Recognizing the helical face of a Cytophagales STAS/SEC14 domain protein

A surface that mixes exposed hydrocarbon with charged side chains poses a double problem: a binder has to cover the nonpolar parts without stripping water from polar groups that it cannot pair. The target here, a STAS/SEC14 domain-containing protein from Cytophagales, offers such a surface, formed mostly by helices, and the binder is a helical miniprotein of 80 residues. All structures and changes in binding described here come from computation, and none is an experimental observation.

Target sequence: MDLLYQSADDCANSYIDTASNYYLIRLQKKVNETDYKAAYSAVLESAKNKSYNKIVLSMKDNEASPLSVSFSARSWFASYFSPKFYEMAEKNVTAAIVKPKTKFQNNMVNVIKGVIDKASIEIRVEYFDNEDEAREWIKNLI

Starting binder sequence: MDEFEAAFEVLKKKIESRGGKITEDDRISFIVIVGFLFDSVDEEEIEKKFADKLKKVDLNNAEEVLKLLKEMLEAIKEAQ

The predicted pose of the binder on its target:
């Protein structure tokens, strides 16, 4: 994997894998808004020149939870990054999300997939307990 | 929770700026916000209540979409 953005403390890094045509964003520790946006923005900038539509969103510990990031960062991700990446990926996105699964999260994954289907949006989402599993899954997709 | 309310307000303002018309981008934003809300709660009753409502919501109806998001935000605030 090649580096697209590296924060000073490695709290938010982004990468491109040109061998398997996917992006990876790795969040860990305490994530600040500047590095959060920069890591995701580097993926958008790369996407202008690539047609990759696969992404791994990796949260390595509980401190990297999206809930620990500022309002501005979360609003930006929901309202700007997500629709923009979908468009740049030619409206077909596969996302592997790395976080510990719980009984609640498992139940809600099926609900979210049903909402995606209902929205007529080509987004495939899968959840994983660790980054190695998520990366293997992404690499083996056609 | 104030952060999720602000994400809701951003989506609401975008929809209102188009006279209440929901776009593909708005549906993507809705899905992401719902995901954030479910990450923040660990209550089976809340999950079951909103699972049924999410299956029924008309994603082309701005009033229904925004009403459902507000109900979820309020329920999660109360549970915390």
């Amino acid at each position: 994997m090649d580096l697209l953005y590296q924060s000073a403390d490695d709290c938010a890094n982004s990468y491109i894998d040109t061998a398997s045509n996917y992006y990876l964003i790795r969040l860990q520790k305490k994530v600040n808004e500047t590095d959060y946006k920069a890591a995701y923005s580097a993926v958008l900038e790369s996407a202008k020149n690539k047609s990759y539509n696969k992404i791994v969103l990796s949260m390595k510990d509980n401190e990297a939870s999206p809930l620990s990031v500022s309002f501005s960062a979360r609003s930006w991700f929901a309202s700007y990054f997500s629709p923009k990446f979908y468009e740049m990926a030619e409206k077909n996105v596969t996302a592997a999300i790395v976080k510990p699964k719980t009984k609640f999260q498992n139940n809600m994954v099926n609900v979210i997939k049903g909402v995606i289907d209902k929205a007529s949006i080509e987004i495939r989402v899968e959840y994983f307990d660790n980054e190695d599993e998520a990366r293997e899954w992404i690499k083996n997709l056609i | 929770m104030d952060e999720f309310e602000a994400a809701f307000e951003v989506l609401k303002k975008k929809i209102e700026s188009r006279g209440g018309k929901i776009t593909e981008d708005d549906r993507i934003s809705f899905i992401v916000i719902v995901g954030f809300l479910f990450d923040s709660v660990d209550e089976e009753e809340i999950e079951k209540k909103f699972a049924d409502k999410l299956k029924k919501v008309d994603l082309n109806n701005a009033e229904e979409v925004l009403k459902l998001l507000k109900e979820m935000l309020e329920a999660i605030k109360e549970a915390q």

The binder's second helix lays I28, I31, V32, F36 and F38 across the target, from Y86 and I121 past F77 to M108. Its first helix lies by target F71, and its third runs alongside target V111, V115 and K118. Each mutant is made from the best design so far, called the template, and compared with it. Mutations always refer to binder residues.

The first mutant is A7->M/F36->W. In the starting design, A7 of the first helix only grazes target F71 and S75, while F36 of the second rests on target P66, R74 and F77. Predicted affinity is essentially unchanged, and the template stays. M7 reaches R74 and S75, but W36 keeps only R74, so a gain at one position may offset a loss at the other.

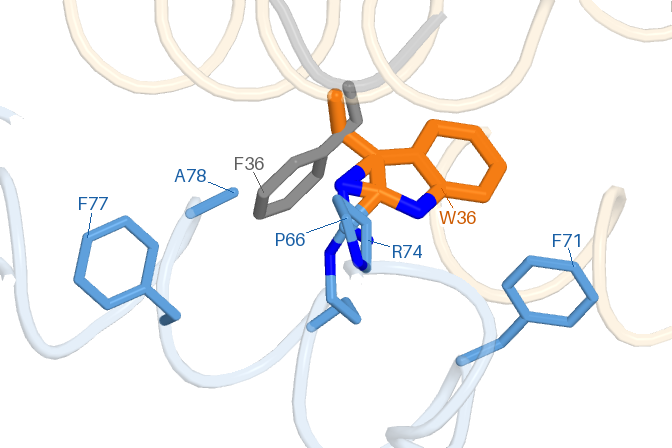
F36->W beside target P66, F71, R74, F77 and A78, with the old side chain gray, the new one orange and target residues blue, as in all the close-ups. The close-ups each come from a single predicted structure, whose polar contacts are dashed; some don't hold up in repeat predictions, and the text doesn't count them.

V57->D alters a loop residue whose backbone forms a hydrogen bond with target K118. The mutant is predicted to bind more weakly and is set aside. D57 retains the bond but forms no salt bridge with the lysine. The contacts do not explain the loss, though valine may help hold the loop in shape.

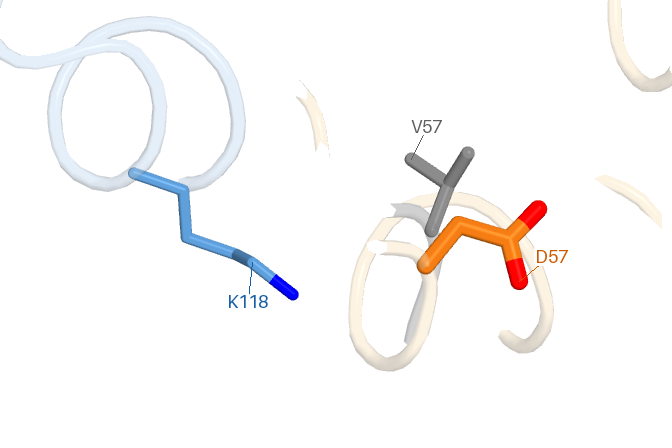
V57->D next to target K118.

In E24->V/K56->Y, the glutamate of the second helix lies against target Y86 and I121 and forms a salt bridge with K91, while sitting near the like charge of E87. K56, in the third helix, only brushes target K118. This mutant ranks about level with the template and is not retained. V24 touches Y86 alone, and Y56 remains as marginal as the lysine. Removing an attraction and a repulsion together may leave little net effect.

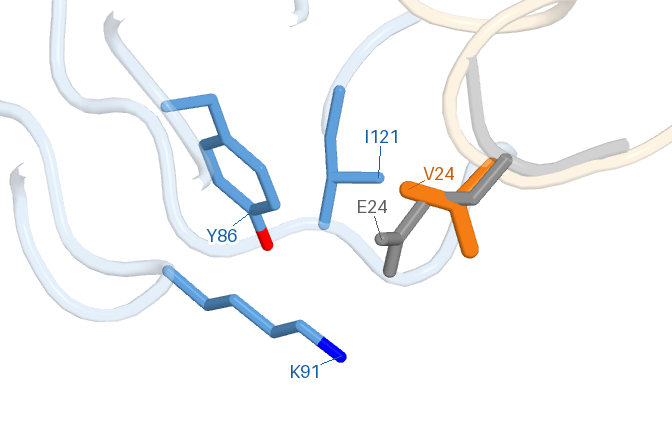
E24->V among target Y86, K91 and I121.

R27->K/S40->D changes both ends of the second helix. R27 leans on target A119 and donates a hydrogen bond to its backbone, and S40 touches target L67. Predicted affinity increases, and the mutant becomes the template. K27 stays against A119 without the hydrogen bond, while D40 forms a salt bridge with target R74. The new ion pair is a plausible source of the gain, although neither mutation is tested alone.

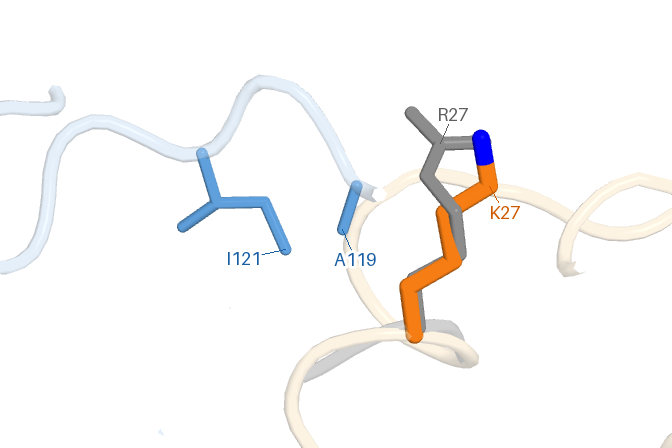
R27->K near target A119 and I121.

I28->M/V57->E combines a mutation in the second helix, where I28 nestles among target S82, P83, Y86 and I121, with one at the loop position bonded to target K118. The result is expected to be a much weaker binder and is discarded. M28 keeps S82 and P83 and reaches I123, but loses Y86 and I121; E57 preserves the backbone bond. Flexible methionine may fill this hollow less well than branched isoleucine, but an acid at 57 has already lowered predicted affinity and may share the blame.

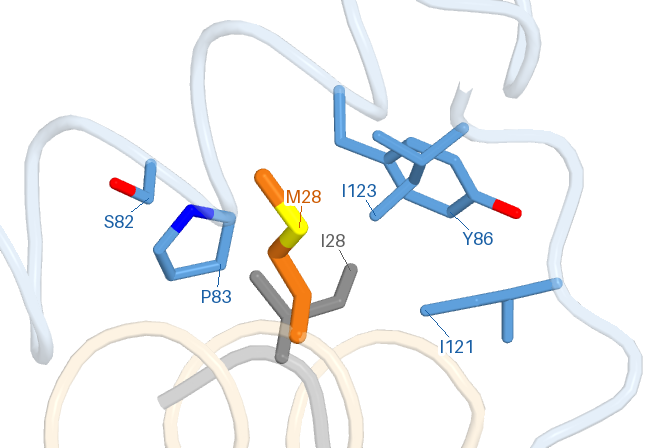
I28->M with target S82, P83, Y86, I121 and I123.

V10->T/I28->G replaces the same isoleucine along with a valine of the first helix that just reaches target S79. Predicted affinity falls sharply, so the template is kept. T10 makes no lasting contact, and G28 retains only a faint touch on I121. Glycine both vacates the hollow and favors helix poorly, making it the likelier cause, though the pair cannot be separated.

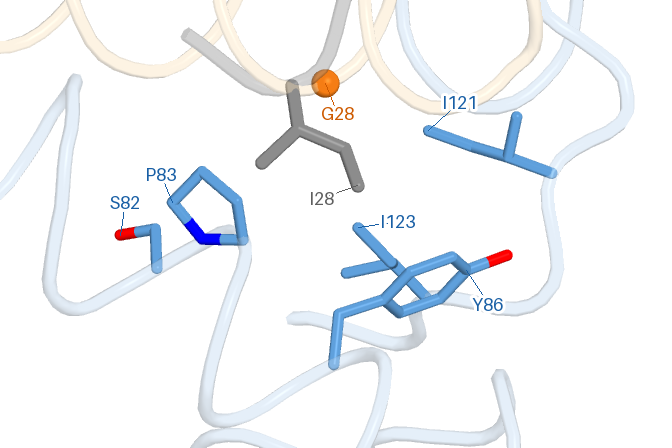
I28->G with target S82, P83, Y86, I121 and I123.

V32->K acts on the middle of the second helix, where valine sits against target F77 and A78. This mutant ranks far lower and is dropped. No reliable bound arrangement emerges, so its contacts cannot be described. Presumably a long, charged side chain cannot be accommodated where a small nonpolar one was enclosed.

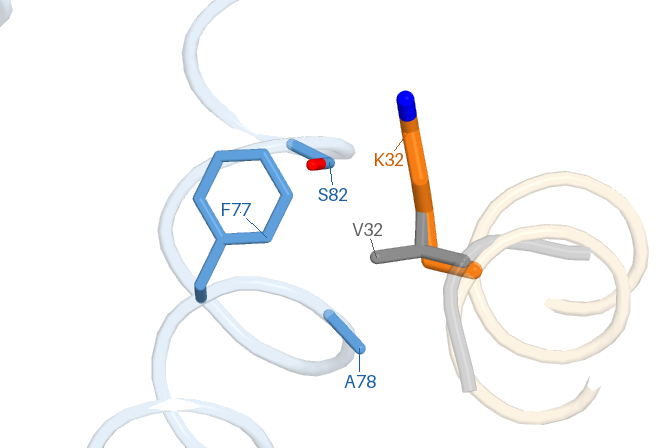
V32->K by target F77, A78 and S82.

In D25->A/V41->T, both in the second helix, the aspartate touches target P83 and lies close to the negative charge of E87, whereas V41 has no persistent target contact. The mutant is predicted to bind more tightly and takes over as the template. A25 still meets P83, and T41 remains out of contact. Relief of the repulsion between two carboxylates is the simplest interpretation, but an indirect contribution from T41 is not excluded.

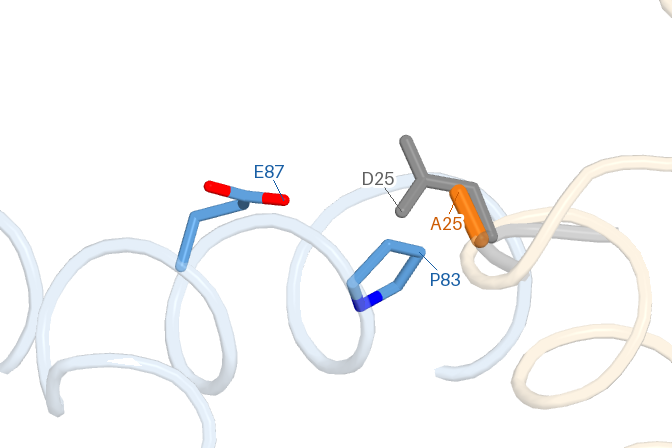
D25->A facing target P83 and E87.

E3->F/F36->Q swaps polar and aromatic character at two sites. In the current template, E3 of the first helix lies on target F71 and S72 and hydrogen-bonds to the backbone of both, while F36 touches target R74 and F77. Predicted affinity is lower, and neither mutation is kept. F3 contacts F71 and R74 without hydrogen bonding. Q36 bonds to the backbone of R74 but leaves F77. Either the lost bonds at 3 or the lost aromatic contact at 36 could account for the decline.

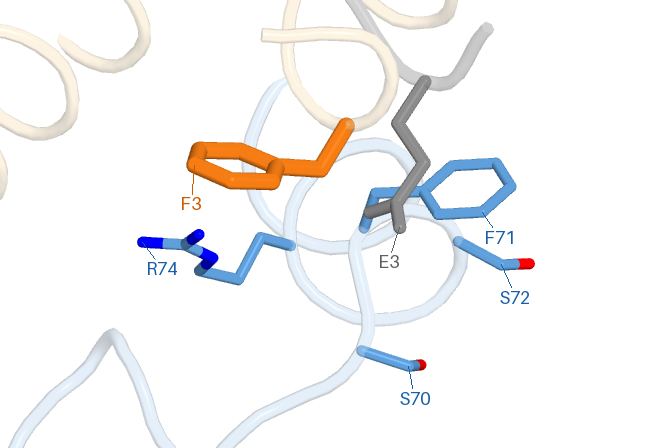
E3->F near target S70, F71, S72 and R74.

E3->L changes only the glutamate that bonds to the target backbone at F71 and S72. The mutant ranks lower, leaving the template in place. Leucine still touches F71, but its side chain cannot accept a hydrogen bond. This suggests that polar recognition of the backbone is worth more here than added hydrocarbon.

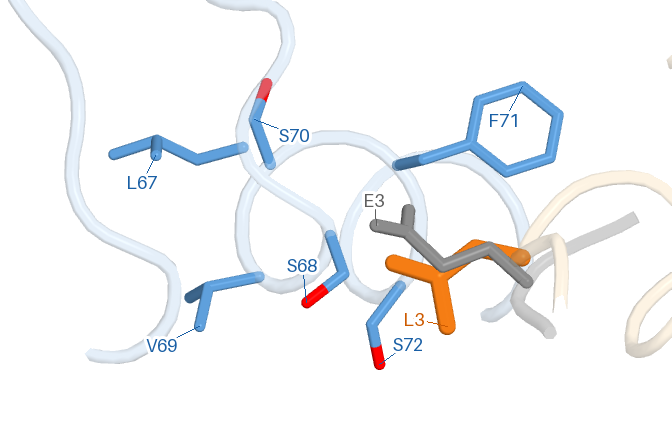
E3->L beside the target segment from L67 to S72.

F36->L likewise isolates one position, the phenylalanine that rests on target R74 and F77. Predicted affinity decreases, and the mutation is not adopted. L36 holds no stable contact with the target. A broad ring probably provides reach, and a flat face for the arginine, that leucine lacks; this would also fit the tolerance of tryptophan in the first mutant.

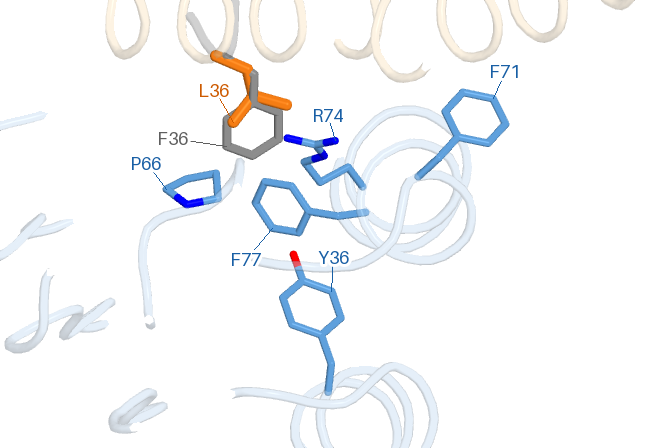
F36->L with target P66, F71, R74 and F77.

E3->Y/K55->E again replaces the glutamate on target F71 and S72, together with a lysine of the third helix whose backbone bonds to target K118. This is expected to be a weaker binder, and the template stands. Y3 lies against F71 and R74 and hydrogen-bonds to R74, while E55 keeps the backbone bond without gaining a salt bridge. The bond to arginine may be a poor substitute for those made by E3, though the charge reversal at 55 could also contribute.

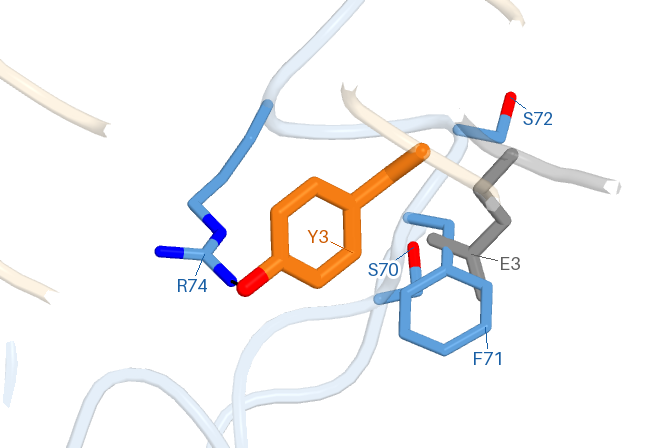
E3->Y near target S70, F71, S72 and R74.

A25->L enlarges the alanine of the second helix that touches target P83. The mutant is predicted to bind much more tightly and becomes the new template. L25 covers P83 and extends to E87, probably burying more of the proline ring and the glutamate's methylene groups without restoring a repulsive charge. Contacts also shift elsewhere: binder F38 gains target V111 and binder I76 gains F71, while a few others, including binder I28 with target I121, disappear.

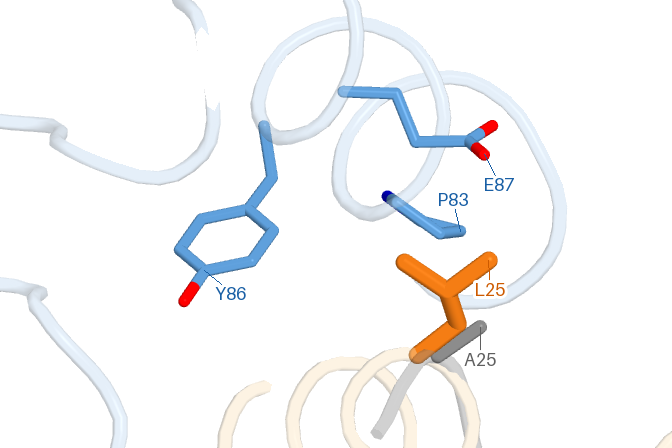
A25->L with target P83, Y86 and E87.

L25->M/K27->A replaces that leucine, on target P83 and E87, and the nearby lysine, on target A119. Predicted affinity is much lower, so both residues stay as they were. M25 keeps both partners and adds Y86, but A27 leaves A119 and only grazes I121. Binder L73 and I76 also lose target F71. Losing the lysine's aliphatic stem is a possible cause, although methionine's greater flexibility may carry a cost as well.

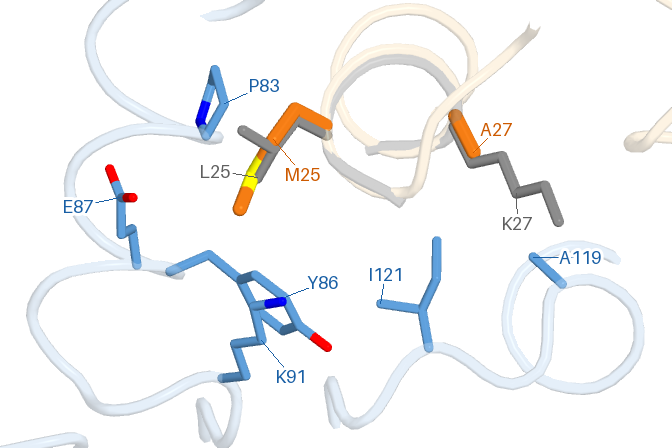
L25->M/K27->A with target P83, Y86, E87, K91, A119 and I121.

In F4->Y/I31->F, the phenylalanine of the first helix contacts target F71, and the isoleucine of the second contacts target V115 and I116. The mutant is predicted to bind more weakly and is passed over. Y4 remains on F71, and F31 adds A119 and I121 to its partners. However, binder K27, I28 and F38 lose target A119, P83 and V111, respectively. The larger ring may wedge its neighbors away, though the new hydroxyl at 4 cannot be ruled out.

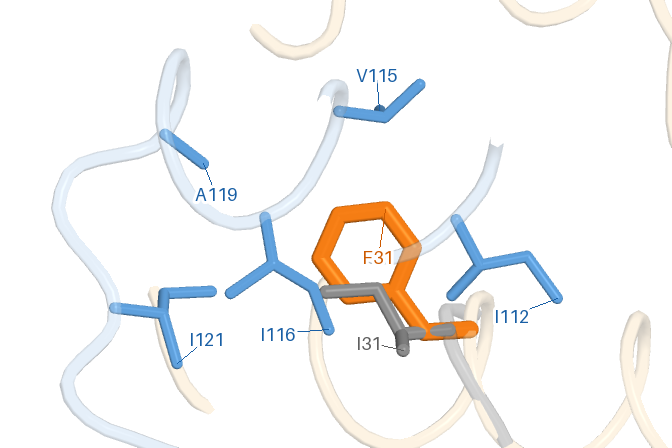
I31->F among target I112, V115, I116, A119 and I121.

F4->L/V32->T replaces the ring that meets target F71 and the valine that meets target F77 and A78. Predicted affinity decreases greatly, and the template is unchanged. L4 moves to R74, and binder A7 also loses F71. T32 keeps the valine's partners and adds a hydrogen bond to target S82. That bond may not repay the cost of burying a hydroxyl, in keeping with the lysine result, but the loss of packing on F71 is an equally possible cause.

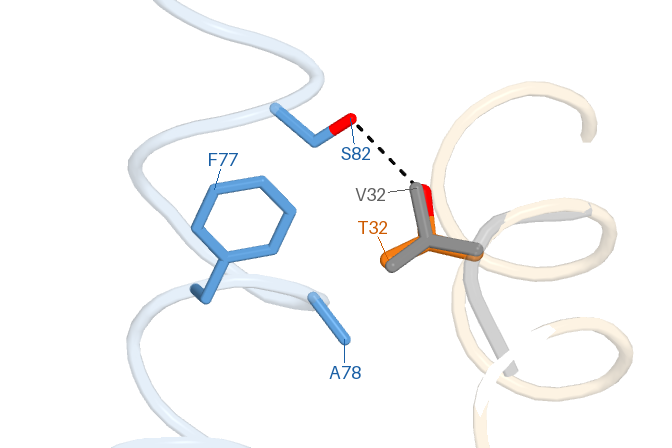
V32->T by target F77, A78 and S82.

The best design is therefore the A25->L mutant, which differs from the start by D25->L/R27->K/S40->D/V41->T. It is predicted to bind much more tightly than the starting design, with a confidently modelled interface.

Final binder sequence: MDEFEAAFEVLKKKIESRGGKITELDKISFIVIVGFLFDDTDEEEIEKKFADKLKKVDLNNAEEVLKLLKEMLEAIKEAQ

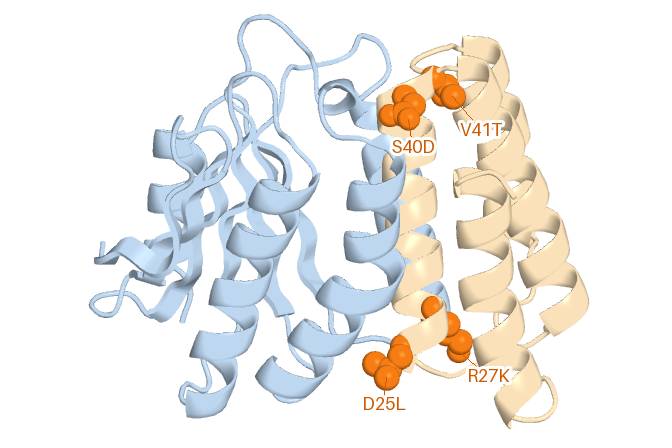
The final complex, with the target pale blue, the binder pale orange and the side chains that differ from the start shown as orange spheres.

For this target, the predictions favor a nonpolar ridge along the binder's second helix. Single mutations support leucine at 25 over target P83 and E87, valine at 32 against F77 and A78, and an aromatic ring at 36 by R74. Paired mutations suggest, less firmly, keeping isoleucine at 28 and 31, a long side chain at 27 over target A119, and phenylalanine at 4 on target F71. Binder F38, never varied, covers target M108, V111 and I112.

Around this ridge, the favored polar groups have definite partners: binder E3 with the target backbone near S72, and binder D40 with target R74. The model also retains salt bridges from binder D39 and E24 to target K99 and K91, though E24 appears replaceable, and backbone bonds from binder L54, K55 and V57 to target K118. The predictions argue against acids at 25 and 57, charge and perhaps any polarity at 32, nonpolar replacements at 3, and probably glycine at 28 or extra bulk at 31.